Side-chain changes in a minibinder against holo-[acyl-carrier-protein] synthase

The target was holo-[acyl-carrier-protein] synthase from the Terrabacteria group.

Target sequence: MLRTGVDIIEIERVRAAIDAHGERFLRRVYTEAELACCGDRVESLAARFAAKEAVAKALGIGVWREGVGWTDIEVLRNECGAPVLHLHGAAAALAAEQGLVTWSLSLSHHRTQAVAFVIAMGET

Starting binder sequence: SKLEKKLKKLEKKLKKYAPPDAPPFPKSTKTKKDVEQFKKYTSSMAEAQFDKGSGGFPLNLLPDAADILEEMEEEQKKRKKKKKR

The two are predicted to dock like this:
Amino acid sequence: MLRTGVDIIEIERVRAAIDAHGERFLRRVYTEAELACCGDRVESLAARFAAKEAVAKALGIGVWREGVGWTDIEVLRNECGAPVLHLHGAAAALAAEQGLVTWSLSLSHHRTQAVAFVIAMGET
Amino acid sequence: SKLEKKLKKLEKKLKKYAPPDAPPFPKSTKTKKDVEQFKKYTSSMAEAQFDKGSGGFPLNLLPDAADILEEMEEEQKKRKKKKKR
Repeated sequence: MLRTGVDIIEIERVRAAIDAHGERFLRRVYTEAELACCGDRVESLAARFAAKEAVAKALGIGVWREGVGWTDIEVLRNECGAPVLHLHGAAAALAAEQGLVTWSLSLSHHRTQAVAFVIAMGET
Repeated sequence: SKLEKKLKKLEKKLKKYAPPDAPPFPKSTKTKKDVEQFKKYTSSMAEAQFDKGSGGFPLNLLPDAADILEEMEEEQKKRKKKKKR
């Protein structure tokens, strides 16, 4: 079984949400570990938002559906700086129900847009 | 109620982003079904916005929507407690 998800977001939409709402926006979308990882770099935050949407698409759902929240889809970095996906709560349960055991995530951004692409694989 | 007023205000703001085939927006905040309708509506909007080159749910409304969802879920839990004796 092979599932994919992709999402593109304008970095300015994330910047505008931060400017308008500050911590209210940040705490609703990102874990503390993600905020620590990204600091004030809006492009990194935008890429992670796109990643959360891309993972939800690969699961065949939208965020908030089936109990999945934005912080259930966590994107950190390993020692080499590569993105590492951690699924929690309802997102982890749904992935297990679908038999999706292997996840690969790629992030990129340009001056105005951030993109995330994910592949999920399993036996069924 | 105060939460229902917030919900109505959010609906007005979300309508300009809603696709023509959007599922029903909840009219109340009291039941588990109202919570599920809210989630279904917001998810459908995220999908519609993708086609216009803007990814995801309208981010300027996300904190208000998240707060309302949380309050609706808390209110539903309180109603379950009151039904038990």

All structures and effects on binding were computed by a predictive model, not measured.

Round 1 introduced S54F, G56V, P63Q and D67H. In the binder's loop, Ser54 had hydrogen-bonded to target Arg13, and Gly56 had grazed target Asp7 and Glu53. On its third helix, Pro63 had rested against target His21, Arg24 and Phe25, while Asp67 paired with target Arg24 and Arg28. The variant was predicted to lose much of the starting affinity. It could not be placed reliably, though lost polar bonds and a crowded loop were plausible causes.

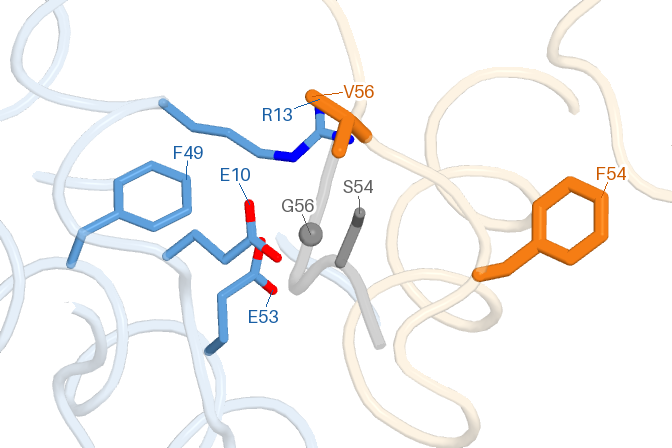
S54F and G56V overlaid on the earlier pose, with old side chains gray, new ones orange, and target Glu10, Arg13, Phe49 and Glu53 blue. Throughout, dashed lines are the polar contacts of just the one model drawn; some don't hold up in repeat predictions, and the text doesn't count them.

Round 2 made T42L and F50W on the binder's second helix, where Thr42 had touched target Trp64 and Phe50 target Lys57. Per the model, binding moved upward, and both mutations were kept. Leu42 stayed on target Trp64, while Trp50 covered target Lys57, Gly60 and Ile61 and made a backbone hydrogen bond with that lysine. Larger nonpolar surfaces probably helped, although neither mutation was tested alone.

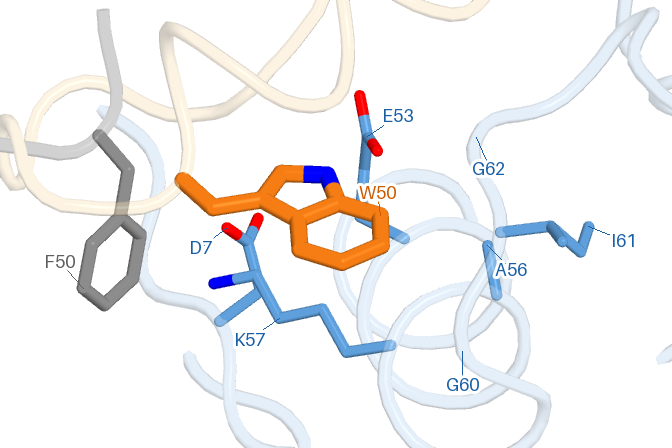
F50W beside target Lys57, Gly60 and Ile61.

Round 3 added K40D and A46N to the same helix, at positions that had only brushed target Arg65 and Gly62, respectively. Affinity was judged likely to increase, making this the best design so far. Asp40 formed a salt bridge with target Arg65, and Asn46 lay against target Gly62 while hydrogen-bonding to the backbone of neighboring Val63. Replacing a like charge with an opposite one, satisfying a backbone group, or both could explain the gain.

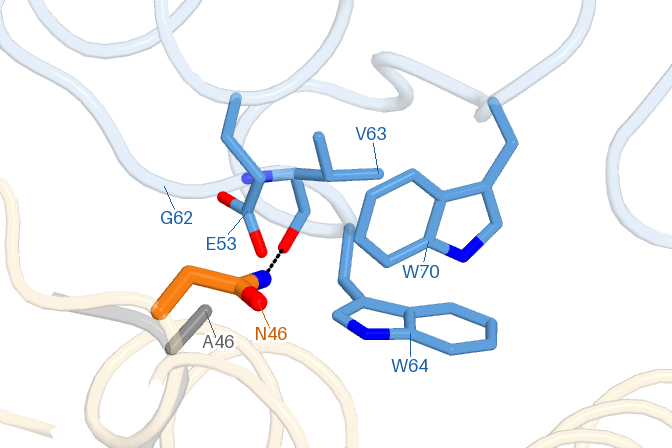
A46N beside target Gly62, Val63 and Trp64.

Round 4 tried S43M and E47N. Binder Ser43 had touched target Gly62 and Arg65 and hydrogen-bonded to the glycine's backbone; Glu47 had no consistent partner. The pair was expected to weaken binding greatly. Met43 retained the packing without the hydrogen bond, and binder Asn46 lost its bond to target Val63. A long side chain without a hydroxyl may have disturbed the close fit to this target loop.

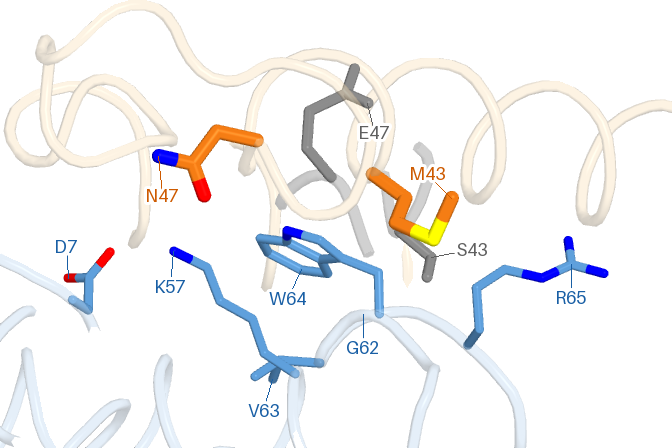
S43M and E47N near target Gly62, Val63 and Arg65.

Round 5 combined S43N, at the serine bonded to target Gly62, with F57Q in the binder's loop. Phe57 had lain against target Trp64 and Trp70. The variant was predicted to have far less affinity than the best design so far. Asn43 preserved the serine's contacts, whereas Gln57 exchanged both tryptophans for a hydrogen bond to target Glu53. Lost aromatic packing seemed the likelier cause.

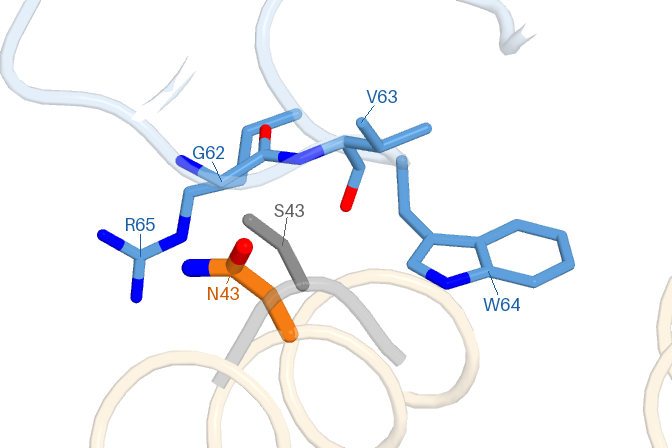
S43N beside target Gly62, Val63, Trp64 and Arg65.

Round 6 tested L42R and N46F. Binder Leu42 had contacted target Trp64, and Asn46 had engaged target Gly62 and Val63. Modelled binding moved sharply downward. No dependable pose emerged, so harm from a charge in place of leucine, or a ring in place of a hydrogen-bonding amide, remained conjecture.

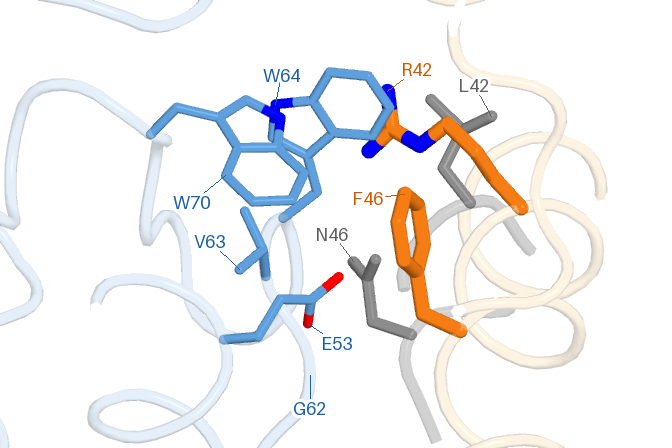
N46F and L42R with target Gly62, Val63 and Trp64.

Round 7 brought S43D, A48N, W50M and A66D. Binder Ser43 had bonded to target Gly62, Trp50 had touched target Lys57, and Ala66 target Arg28; Ala48 had no lasting contact. With these mutations, a large decrease in affinity was predicted. The binder's position became uncertain, leaving no contacts to explain the loss.

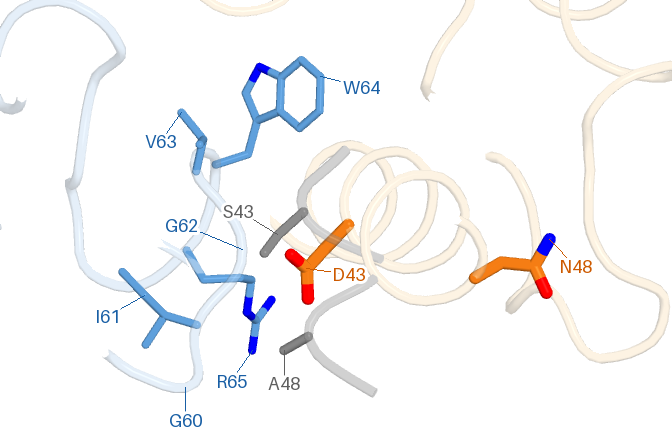
S43D and A48N with the target loop from Gly60 to Arg65.

Round 8 made L42I, S43A, N46Y and A66E. The first three sites had held the target loop from Gly62 to Arg65, while binder Ala66 met target Arg28. The set was expected to weaken binding. Ile42 remained on target Trp64, Tyr46 reached target Trp70, and Glu66 hydrogen-bonded to both. These additions apparently did not repay the loss of the bonds from positions 43 and 46 to the target backbone.

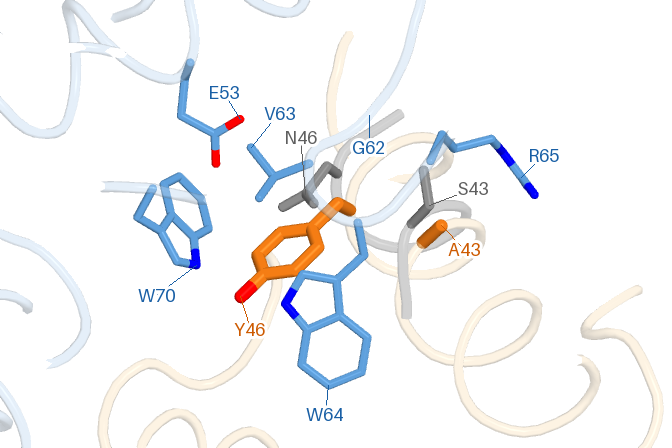
N46Y and S43A near target Gly62, Val63, Arg65 and Trp70.

Round 9 introduced N46D, L62F, D64H and A66G. Binder Asn46 had bonded to target Val63, and Leu62 had nestled among target Val29, Trp64 and Trp70. Binder Asp64 and Ala66 had met target Arg24 and Arg28, respectively. The variant was predicted to lose affinity heavily. Its placement was unresolved, but crowding at position 62, a lost salt bridge or a helix loosened by glycine could each have contributed.

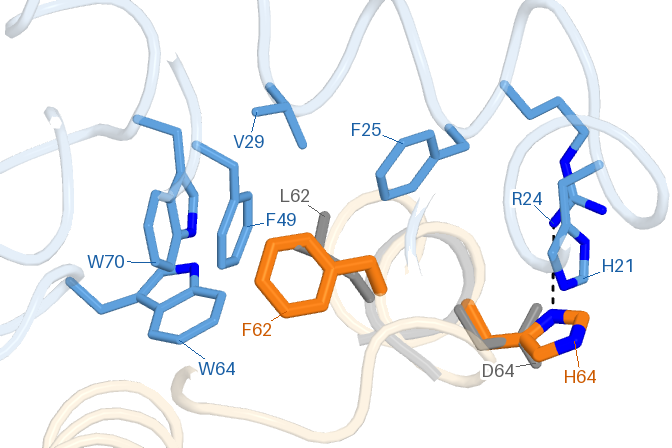
L62F and D64H with target Arg24, Val29, Trp64 and Trp70.

Round 10 paired D40E with P63D. Binder Asp40 had bridged to target Arg65, and Pro63 had sat against target His21, Arg24 and Phe25. Per the model, binding fell steeply. Asp63 gained salt bridges to target Arg24 and Arg28, but Glu40 scarcely reached target Arg65, and the bonds to the target backbone at Gly62 and Val63 disappeared. The weakened hold on that loop may have outweighed the new charge pairs.

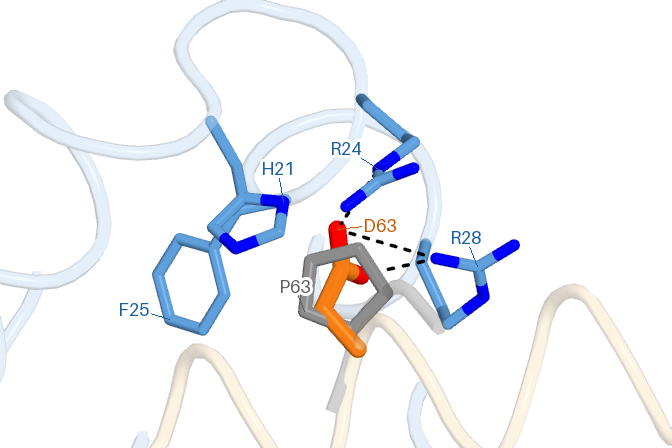
P63D among target His21, Arg24, Phe25 and Arg28.

Round 11 tried K39Q, M45I, N60D and E73K. Binder Lys39 had touched target Trp64, and Asn60 had made a backbone hydrogen bond with target His21; Met45 and Glu73 had no regular target partners. A large increase in affinity was predicted, and all four mutations joined the best design so far. Gln39 stayed on target Trp64, Asp60 added a hydrogen bond to target His21, and Ile45 and Lys73 remained without partners. Binder Phe57 also gained a backbone bond with target Glu53, and binder Ala65 met target Trp64. Better bonding to the histidine or less positive charge near target Arg65 may have helped, but the contributions could not be separated.

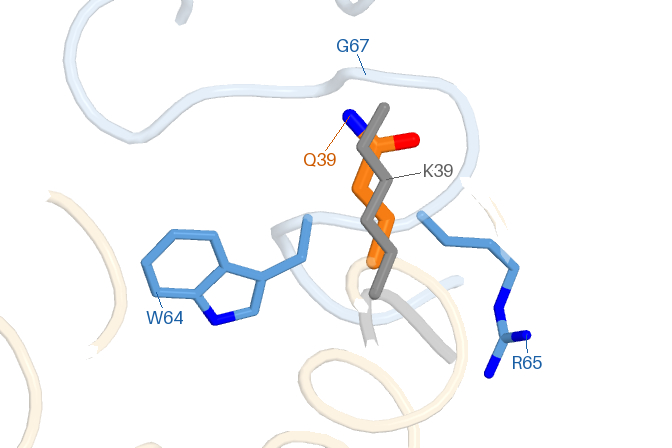
K39Q beside target Trp64, Arg65 and Gly67.

Round 12 tested D40N and L42V, altering the binder's salt bridge to target Arg65 and a contact with target Trp64. These mutations were expected to weaken binding. Asn40 hardly met the arginine, while Val42 still touched the tryptophan. The missing charge was a likely cause, though the smaller valine may also have mattered.

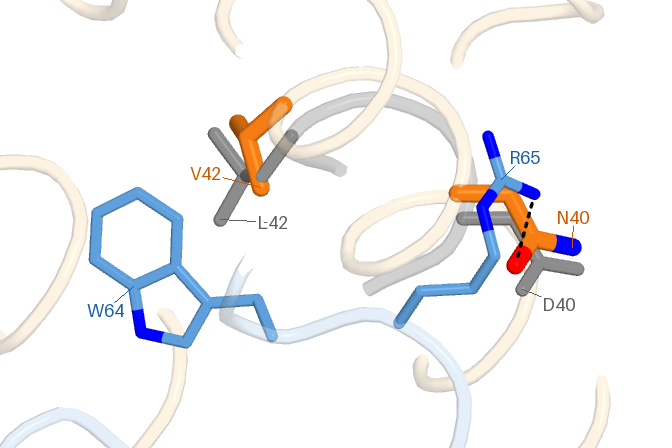
L42V and D40N beside target Trp64 and Arg65.

Round 13 combined Q39H, N46S, F57K and D60N. Binder Gln39 and Phe57 had both leaned on target Trp64, Asn46 had bonded to target Glu53 and Val63, and Asp60 to target His21. The variant was predicted to lose a great deal of affinity. Lys57 left the tryptophans for salt bridges with target Asp7 and Glu53, His39 and Ser46 made only glancing contacts, and Asn60 kept just the backbone bond. New charge pairs again seemed unable to offset losses elsewhere.

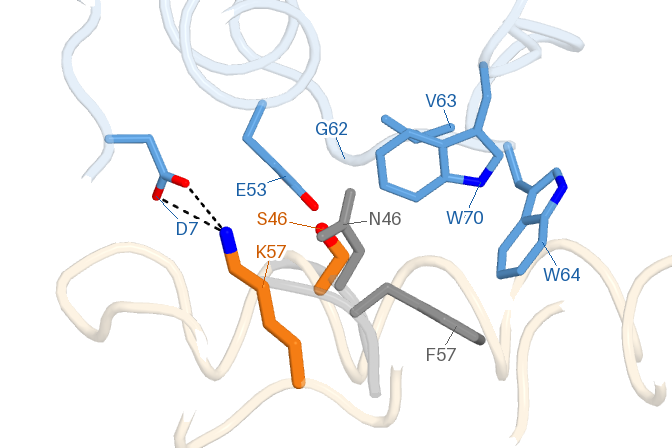
F57K and N46S near target Asp7, Glu53, Trp64 and Trp70.

Round 14 made F57D and A66L. Binder Phe57 had covered target Trp64 and Trp70, and Ala66 had touched target Arg28 and Trp64. Computed binding moved far below that of the best design so far. Leu66 extended to target Trp70, but Asp57 gave up the aromatic contacts and sat near target Glu53, while binder Ser43 lost its bonds to the target backbone. Charge repulsion probably compounded the lost packing.

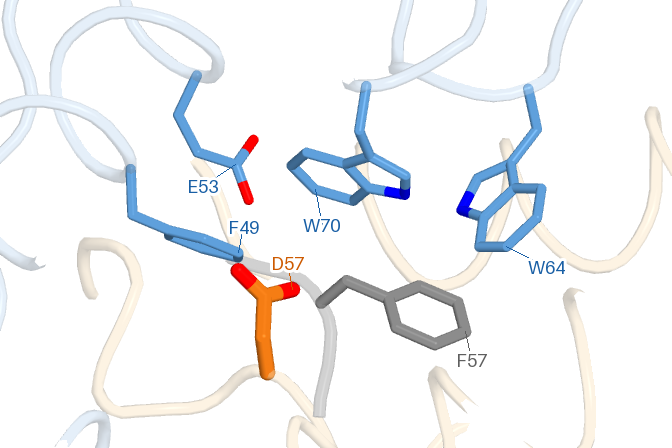
F57D among target Phe49, Glu53, Trp64 and Trp70.

Round 15 introduced Q39K and W50R. Binder Gln39 had rested on target Trp64, while Trp50 had bonded to target Glu53 and spread over target Ala56, Lys57, Ile61 and Gly62. Affinity was judged likely to decrease greatly. Arg50 bonded to the backbone of target Ile61 but packed only against target Lys57, and Lys39 made little contact. Arginine presumably lacked the broad ring surface that suited this patch, and it placed a positive charge beside a lysine.

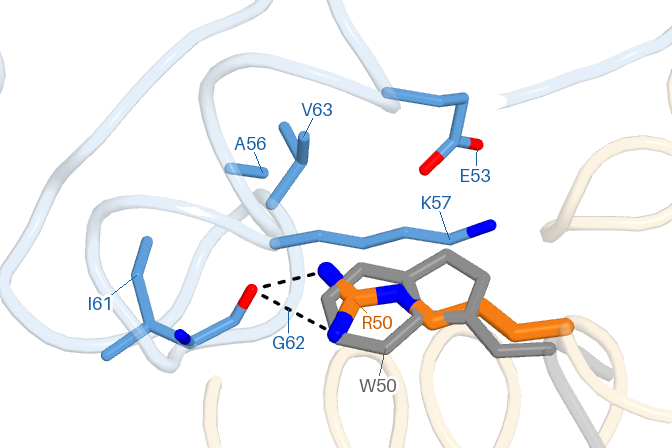
W50R near target Glu53, Ala56, Lys57 and Ile61.

Round 16 tried S44F and G56L. Binder Ser44 had skimmed target Arg65, and Gly56 target Arg13 and Glu53. The pair was expected to weaken binding severely. Phe44 remained marginal, and Leu56 met target Ile9, Phe49 and Glu53, but binder Ser54 lost its backbone bond with target Arg13. Glycine may have allowed a loop shape that larger residues resisted, which would also fit round 1.

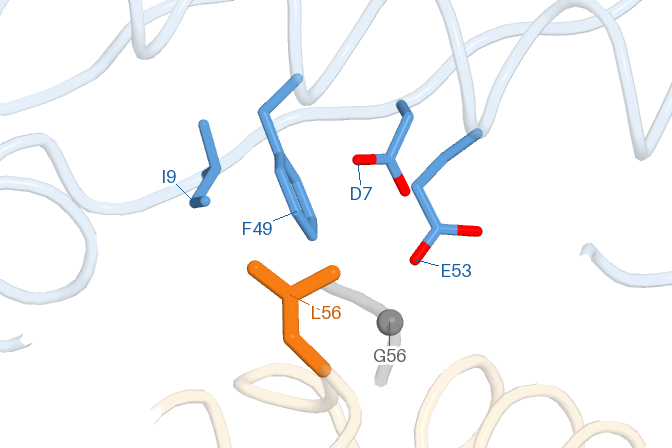
G56L beside target Asp7, Ile9, Phe49 and Glu53.

Round 17 paired F57I with D60E. Binder Phe57 had touched target Trp64 and Trp70 and made backbone bonds with target Arg13 and Glu53; Asp60 had bonded to target His21. The variant was predicted to lose much of its affinity. Ile57 held only target Trp64, and Glu60 retained only the backbone bond. Preserving hydrophobicity and charge was apparently insufficient when shape and reach changed.

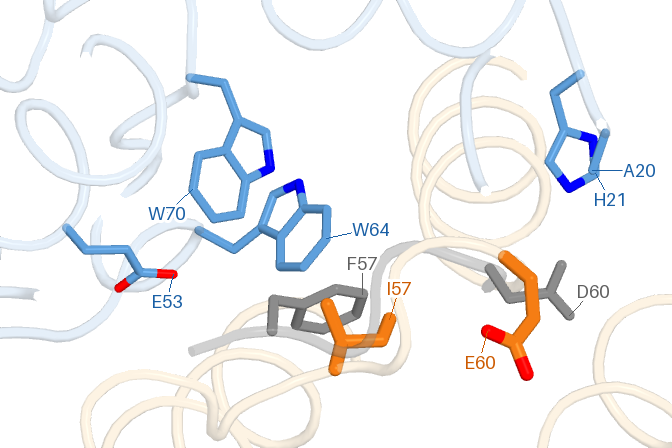
F57I and D60E near target His21, Glu53, Trp64 and Trp70.

The best design overall came from round 11 and was predicted to bind far better than the start. It carried K39Q, K40D, T42L, M45I, A46N, F50W, N60D and E73K.

Final binder sequence: SKLEKKLKKLEKKLKKYAPPDAPPFPKSTKTKKDVEQFQDYLSSINEAQWDKGSGGFPLDLLPDAADILEEMKEEQKKRKKKKKR

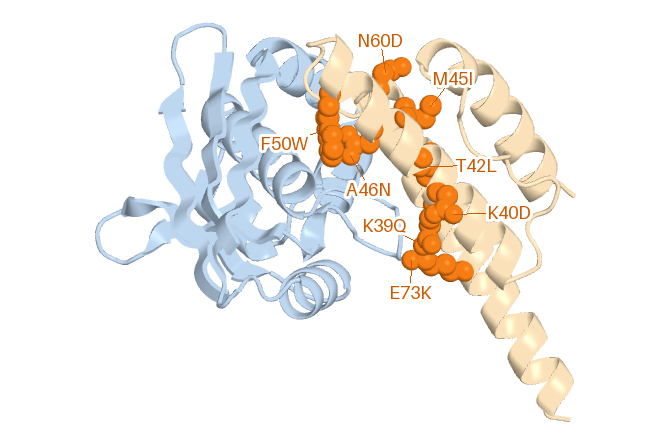
The whole final complex, with the target pale blue, the binder pale orange and side chains that differ from the start as orange spheres.

The predictions favored a binder that surrounded target Trp64 and Trp70 with largely nonpolar surface, notably Leu42, Phe57 and Leu62, and laid the broad ring of Trp50 over target Lys57 and Ile61. They favored compact polar residues, Ser43 and Asn46, against the target backbone at Gly62 and Val63, and short acidic ones, Asp40 and Asp60, opposite target Arg65 and His21. Inherited contacts completed the interface: binder Leu59 and Pro63 packed around target Phe25, and binder Asp64 and Asp67 paired with the target's Arg24 and Arg28 patch.

Because mutations always came in groups, each positional preference was an inference. Taken together, the predictions argued against removing the aromatic rings at binder positions 50 and 57, enlarging Gly56, putting bulk at 43 or 46, and lengthening or neutralizing the aspartates at 40 and 60. They also disfavored new salt bridges that came with a loss of aromatic packing or of hydrogen bonds to the target's loop.